The target is a Cro-like phage repressor, or possibly a single domain of one. The site is a largely helical surface with adjoining loops, where hydrophobic side chains lie among lysines and acidic residues.

Target sequence: MDSNKLKGKIVEKCYTQKILAKELGITPQALNSKINKRTQFTLDEVVKLTSILEIENPIEIFFTTCVPNKQREKKLN

Starting binder, an antibody Fv: VH: EVQLVQSGAEVKKPGESLRISCKGSGYKIYLHWTSWVRQMPGKGLEWMGRIDTVLRKINYSPSFQGHVTLSADKSISTAYLQWSSLKASDTAIYYCAREKLKIGYYIDSWGQGTLVTVSS VL: DIQMTQSPSSLSASVGDRVTITCRASQSIDNDLNWYQQKPGKAPKLLIYAASNLQSGVPSRFSGRLSGTDFTLTISSLQPEDFATYYCQQFWDDRYTFGQGTKVEIK

Here is the predicted structure of the unmutated complex.
Amino acid sequence: MDSNKLKGKIVEKCYTQKILAKELGITPQALNSKINKRTQFTLDEVVKLTSILEIENPIEIFFTTCVPNKQREKKLN
Amino acid sequence: EVQLVQSGAEVKKPGESLRISCKGSGYKIYLHWTSWVRQMPGKGLEWMGRIDTVLRKINYSPSFQGHVTLSADKSISTAYLQWSSLKASDTAIYYCAREKLKIGYYIDSWGQGTLVTVSS
Amino acid sequence: DIQMTQSPSSLSASVGDRVTITCRASQSIDNDLNWYQQKPGKAPKLLIYAASNLQSGVPSRFSGRLSGTDFTLTISSLQPEDFATYYCQQFWDDRYTFGQGTKVEIK
């Protein structure tokens, strides 16, 4: 997840983290933790945020942070 | 066009169960919280709770916690309000309503209301 | 819970009058307050959202203001279609509350 792009989209659409937390049914503190990558968004939350923020390429924002275990697989070979 | 169409009026006895429905059209129900509001005869508006079907989350007013159950079926764009055991004091008009996010958070579309009469 | 105290509970006014309705929150709620109008036998209708923003299609004679925890709805020149009951509603937390309502009656 690209925290800076997500924060930028929130400001661009003139939302606050407080109001988005209400939309997701979580506390503002819980949302802040997800935005700052201390906890993860659920897929359902990603679906809602993509629609609310009108994100054209959600993969670019939400799905760019996973590190595959390719280094572990190479080590085992 | 956004529309919320509620099920018809009900006449029930105390102790009976009831489920009333609210069907949304012209919008994606899973992108909006749905609120329920009670209005007793000659009285004001009382917020009962809200539900989001995608997040599987419900917020209840403390006054209604444990007395009513909110549910929804996103496949048919329908929200439900249910009582397991009605009381005479449940006689009221019940509105469903769509919540909308913009600069704030507000109810922008209301159902027509469902009159529930509970009497012996 | 956040209590919303509306005043007056009712008022009588003539067409052309300036009408002011007040809603006081039991705590700070920023501008997280909406105003609704309800006519007899009808569902409520949104007038003002986030304290001061006029909903689309609502006449400009309606306005909202806030000062601290006091919110006001003003009708600058009352019209025949404005005789109704008005409700404030807070959305600061996830347990919304309505004011008790203010009935505006024809004098």

Numbering runs sequentially along each chain and follows no antibody scheme. Binder residues are marked heavy or light. All structures and binding effects here are computed, and none has been tested by experiment.

In the starting model, heavy W33, R50 and K57 hydrogen-bond to the target backbone from K22 to G25, where a helix runs into a loop. CDR-H2 also reaches the helix bearing target K48, CDR-H3 covers target Y15 and I19, and the light chain meets target K18 and K22. Each step modifies the incumbent, the best design so far.

Step 1 makes the replacements heavy L55E and Y105F. The CDR-H2 leucine rests against target L24, E45 and K48, while the CDR-H3 tyrosine lies over target I19, K22 and E23 and hydrogen-bonds to E23. The variant ranks lower, and the starting design stays. No reliable binding position emerges, so new contacts cannot be read. Possible costs are a carboxylate placed beside target L24 and E45, and the missing tyrosine hydroxyl.

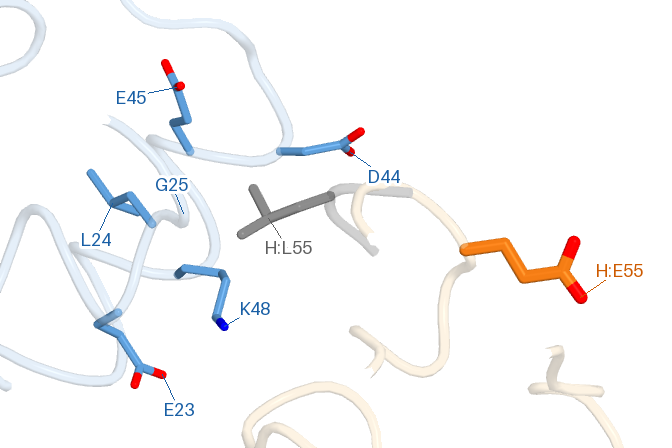
Heavy L55E is overlaid on the incumbent's pose near target L24, E45 and K48, with the old side chain gray, the new one orange and target residues blue. Only one of the repeated predictions is pictured each time, with dashes for its possible hydrogen bonds; the text goes by what most predictions agree on, which may be fewer bonds.

Step 2 pairs heavy L31Q in CDR-H1 with heavy D52Q in CDR-H2. The leucine touches target S51, and the aspartate forms a salt bridge with target K48. Computed binding goes down, and the pair is dropped. The modeled complex is uncertain. Neutral glutamine cannot reproduce the salt bridge, which is a plausible cause, although making heavy position 31 polar may also matter.

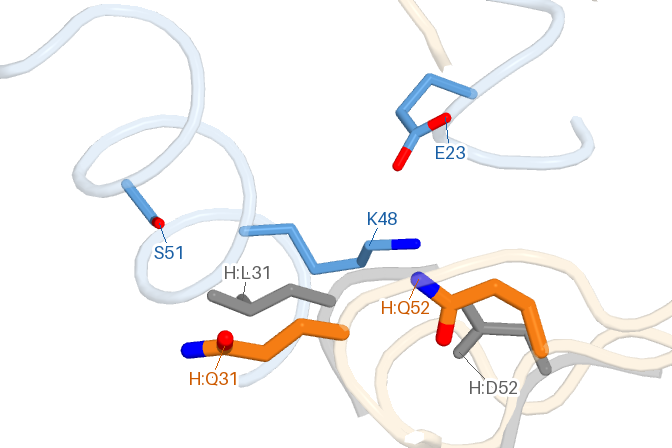
Heavy L31Q and D52Q are superimposed on the incumbent's pose beside target E23, K48 and S51.

Step 3 tries heavy I103K alone, at a CDR-H3 position with no consistent target contact. The ranking is about level, so the incumbent remains. The lysine finds no lasting partner either, which probably explains why the added charge matters so little.

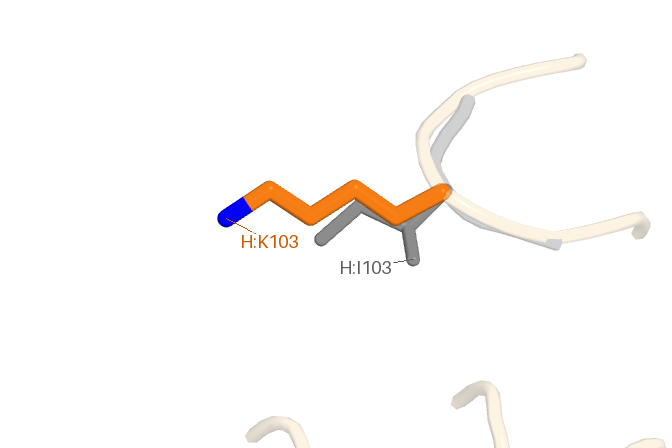
Heavy I103K is shown with no target residue near enough to draw.

Step 4 changes CDR-H1 through heavy Y30W and W33R. The tyrosine only grazes target K48, while the original tryptophan lies against target E23 and G25 and hydrogen-bonds to the E23 backbone. This design ranks lower and is set aside. Its placement on the target is unresolved. Flexible arginine may be a poor substitute for a flat ring against the helix end, but the bulkier heavy W30 could share the blame.

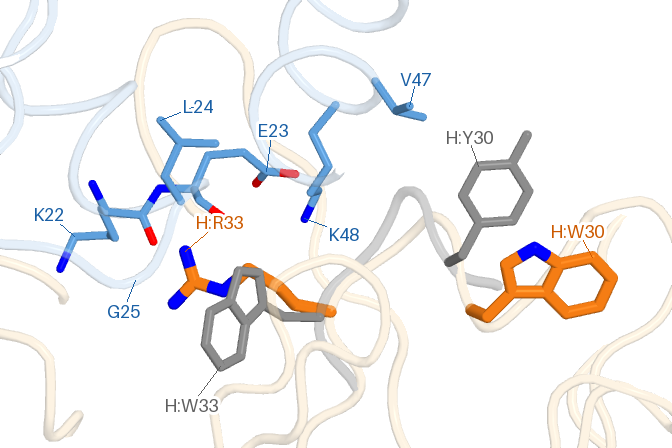
Heavy W33R and Y30W are overlaid on the incumbent's pose with target E23, G25, V47 and K48.

Step 5 combines heavy L101K and Y105F in CDR-H3. The leucine contacts target Y15, I19 and E23, and the tyrosine covers target I19, K22 and E23, with a hydrogen bond to the last. Computed binding is essentially unchanged, and neither replacement is kept. Heavy K101 leans on target E23 and hydrogen-bonds to it through backbone, while heavy F105 retains only target K22. The new interaction may offset those lost. Since heavy Y105F is tolerated here, heavy L55E becomes the likelier culprit in step 1.

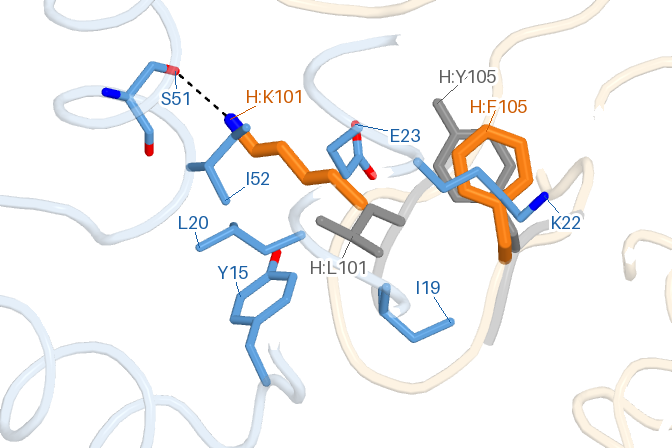
Heavy L101K and Y105F appear with target Y15, I19, K22 and E23.

Step 6 makes light F91V in CDR-L3, where the phenylalanine presses on target K22 and forms a backbone hydrogen bond with it. The variant ranks about even, leaving the incumbent in place. Valine keeps the hydrogen bond but gives up the packing, and heavy Y105 loses its hold on target E23. The backbone interaction seems to matter more at this position than the phenyl ring.

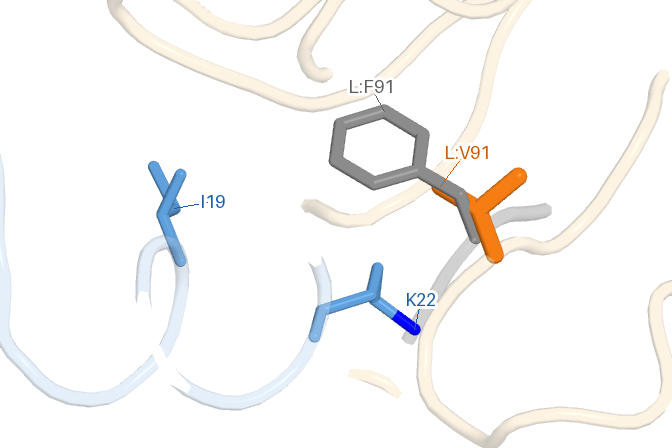
Light F91V is shown beside target I19 and K22.

Step 7 introduces heavy V54L in CDR-H2 and heavy G104T in CDR-H3. The valine just brushes target D44, and the glycine does the same to target I19. Computed binding goes up sharply, and this design becomes the incumbent. Heavy L54 now sits against target V47 and K48, whereas heavy T104 still only skims I19. The contacts suggest that the longer leucine reaches nonpolar surface that valine misses. Threonine might also stiffen CDR-H3, and the two contributions cannot be separated.

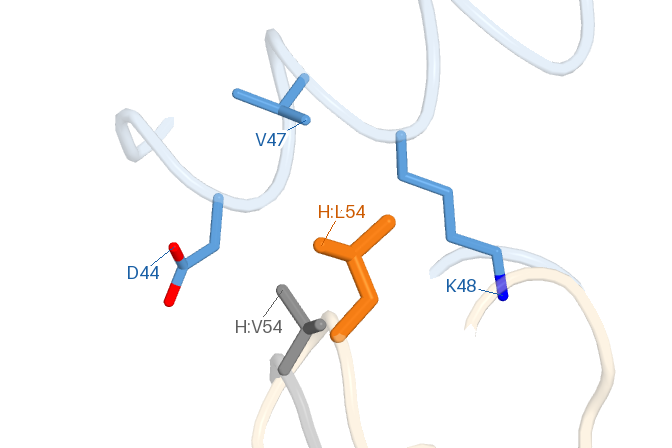
Heavy V54L is shown with target D44, V47 and K48.

Step 8 tests heavy L101I with light Y96G in CDR-L3. In the incumbent, the leucine touches target K22 and E23 and makes a backbone hydrogen bond with target Y15, while the tyrosine flanks K22. The pair ranks far lower and is discarded. Heavy I101 contacts only target I19, and light G96 has no stable contact. Heavy W33 stops packing against target E23 and G25, and heavy R50 loses its bond to the K22 backbone, although light D30 gains a salt bridge with target K18. Removing the ring, or branching the side chain nearer the backbone, may shift the whole interface.

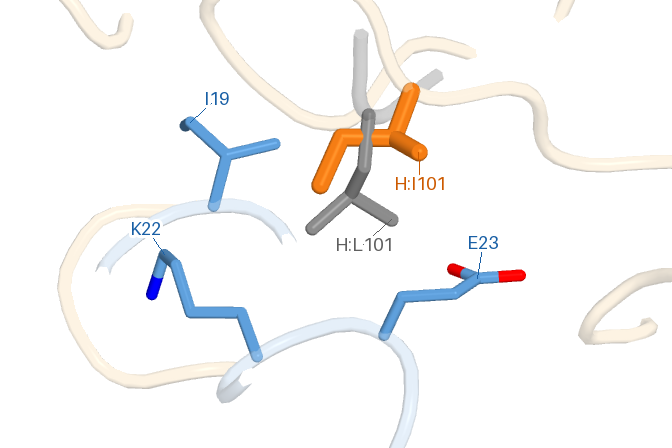
Heavy L101I appears alongside target I19, K22 and E23.

Step 9 makes heavy L55Y and K102R. The leucine is set among target L24, E45 and K48, and the CDR-H3 lysine lies along target Y15. Computed binding goes down steeply, so the incumbent holds. The model offers no dependable arrangement to inspect. Tyrosine may be too large for the leucine's place, though an effect of the arginine cannot be excluded.

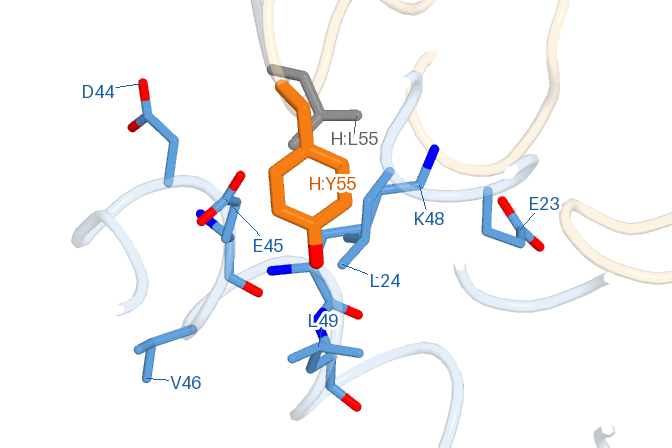
Heavy L55Y is superimposed on the incumbent's pose among target L24, D44, E45 and K48.

Step 10 tries light F91H alone. At this stage the phenylalanine's contact is its backbone hydrogen bond with target K22. The variant ranks higher and takes over as incumbent. Histidine keeps that bond, and the gains appear elsewhere: heavy R50 settles against target K22, heavy L101 reaches target I52, and heavy K102 forms a salt bridge with target E54. A smaller, polar ring may let the neighboring loops seat better. Size alone is an unlikely explanation, since valine brings no gain in the earlier background.

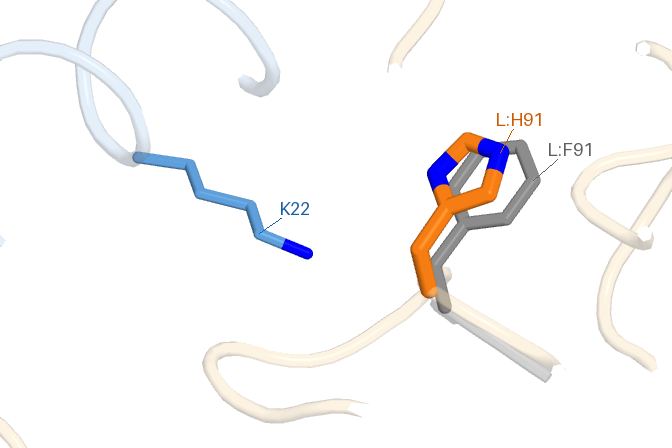
Light F91H is shown at target K22, with the previous binder overlaid on the variant's pose.

Step 11 couples heavy L101F with light H91D. The leucine now spans target Y15, I19, E23 and I52, and the histidine has its backbone bond with target K22. The result ranks much lower and is not kept. Heavy F101 touches only target Y15 and I19, while light D91 preserves the backbone bond. Light D32 gains a salt bridge with target K18, but heavy K102 loses its bridge to target E54, and heavy R50 and L55 lose their packing against target K22 and D44, respectively. Either the rigid ring or the new charge could be unsettling the loops.

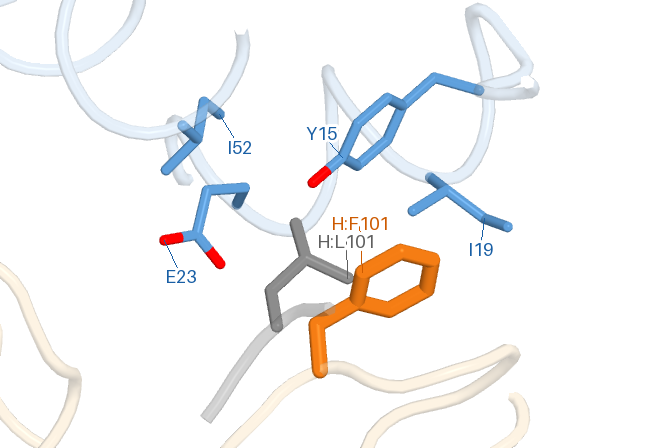
Heavy L101F is shown with target Y15, I19, E23 and I52.

Step 12 joins heavy I103K to heavy Y105W. The isoleucine now makes a backbone hydrogen bond with target Y15. The tyrosine covers target I19, K22 and E23 and hydrogen-bonds to both the side chain and backbone of E23. Computed binding goes up, and both replacements pass into the incumbent. Heavy K103 keeps the backbone bond, but heavy W105 only grazes target I19 and E23. Light Y96 comes against target K22 as heavy R50 loses its packing there, and heavy E99 ends up near the like-charged target E23. These contacts do not explain the gain. The neutral result in step 3 hints at the tryptophan, but it comes from a different background.

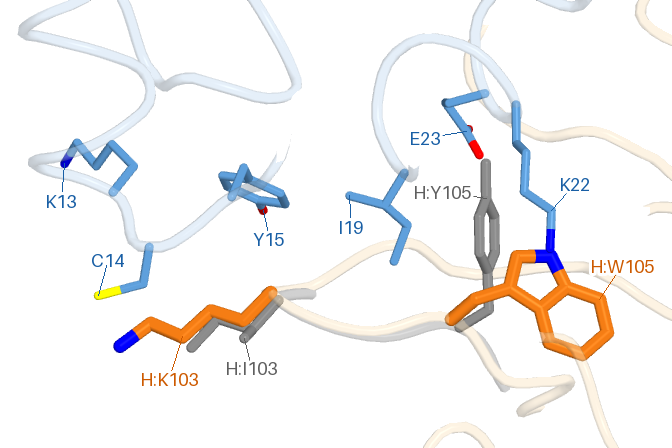
Heavy I103K and Y105W appear with target Y15, I19, K22 and E23.

Step 13 makes heavy D52S and light Y96F. The aspartate pairs with the charge of target K48, and the tyrosine rests on target K22. The variant ranks far below the incumbent, which stays. No trustworthy complex is predicted. As in step 2, a neutral residue at heavy position 52 cannot form the salt bridge, a likely cost, though the lost tyrosine hydroxyl may contribute.

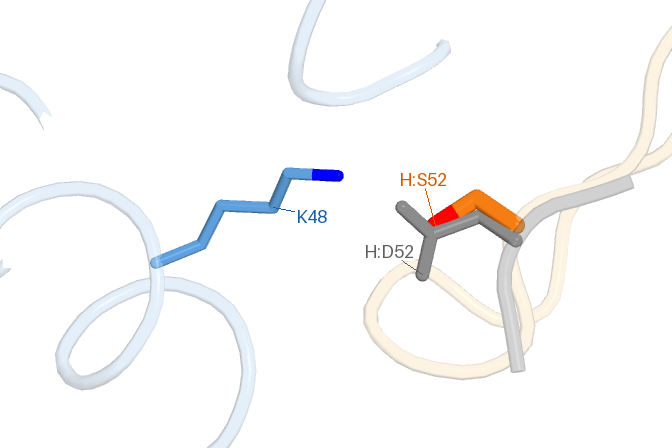
Heavy D52S is overlaid on the incumbent's pose next to target K48.

Step 14 brings in heavy H32Y and L55A. The CDR-H1 histidine makes marginal contact with target K48, and the leucine nestles among target L24, D44, E45 and K48. Computed binding goes down, and the pair is left behind. Heavy Y32 has no persistent contact, heavy A55 merely brushes target D44, and light W92 no longer lies against target K18. Alanine is probably too short to fill the leucine's space, though its effect is not isolated.

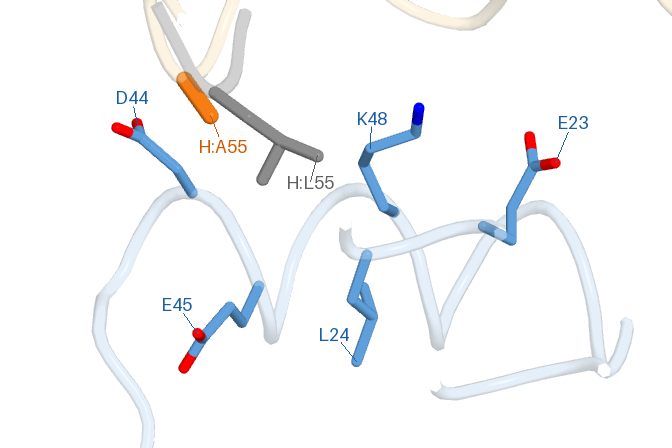
Heavy L55A is shown among target L24, D44, E45 and K48.

Step 15 combines heavy D52S with light Y96S, again replacing the salt-bridge partner of target K48 and the ring beside target K22. It ranks far lower, and the incumbent is unchanged. The binding geometry is too uncertain to give contacts. Steps 13 and 15 share heavy D52S, which points to the salt bridge, but both also remove light Y96, so either loss may be responsible.

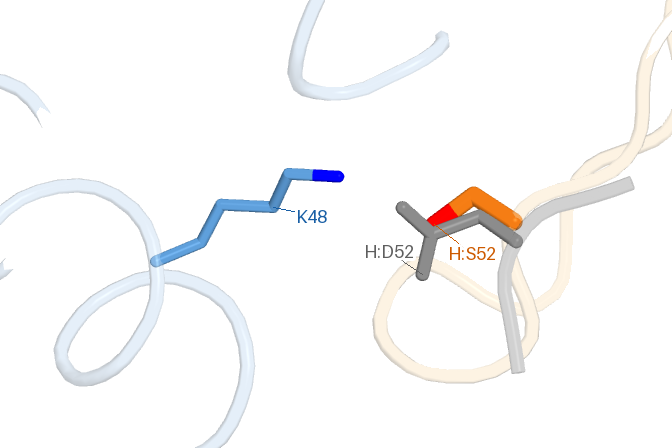
Heavy D52S and target K48 are shown with this variant superimposed on the incumbent's pose.

The best design overall is the incumbent from step 12, carrying heavy V54L, I103K, G104T and Y105W together with light F91H. It ranks far higher than the start, and its interface is predicted with confidence.

Final sequence: VH: EVQLVQSGAEVKKPGESLRISCKGSGYKIYLHWTSWVRQMPGKGLEWMGRIDTLLRKINYSPSFQGHVTLSADKSISTAYLQWSSLKASDTAIYYCAREKLKKTWYIDSWGQGTLVTVSS VL: DIQMTQSPSSLSASVGDRVTITCRASQSIDNDLNWYQQKPGKAPKLLIYAASNLQSGVPSRFSGRLSGTDFTLTISSLQPEDFATYYCQQHWDDRYTFGQGTKVEIK

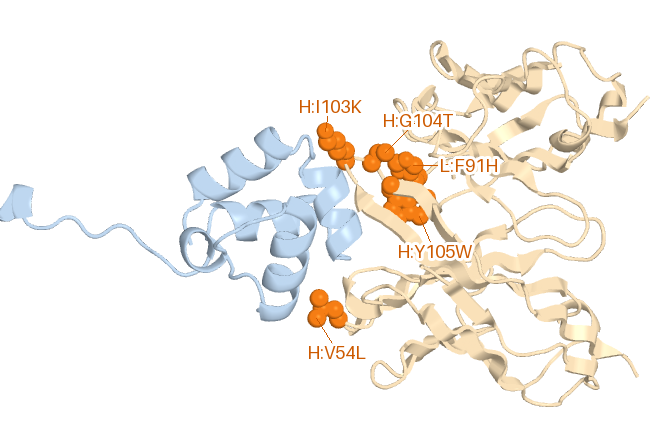
The whole final complex shows the target in pale blue and the binder in pale orange, with side chains that differ from the start as orange spheres.

Against this target, the predictions favor a binder that surrounds target K48 with both an opposite charge and aliphatic surface. Heavy D52 supplies the salt bridge, while leucines at heavy 54 and 55 cover the patch formed with target L24, D44, E45 and V47, and heavy L31 meets target S51. Along target K22 to G25, the favored design keeps heavy W33, R50 and K57 as hydrogen-bond donors to the backbone. Light H91 and D93 make backbone bonds with target K22, light Y96 lays a ring beside it, and light W92 holds target K18. Histidine at light 91 is the only gain traced to a single replacement.

In CDR-H3, the models favor leucine at heavy 101 against target Y15, I19 and I52, and lysine at heavy 102 opposite target E54. Lysine, threonine and tryptophan at heavy 103 to 105 accompany higher rankings for reasons that remain unclear.

The cautions all come from paired replacements, so each is provisional. The predictions disfavor neutralizing heavy D52, putting an acidic, aromatic or very small residue at heavy 55, and giving up heavy W33 or light Y96. They also weigh against aspartate at light 91 and against isoleucine or phenylalanine at heavy 101, where a flexible lysine appears tolerated.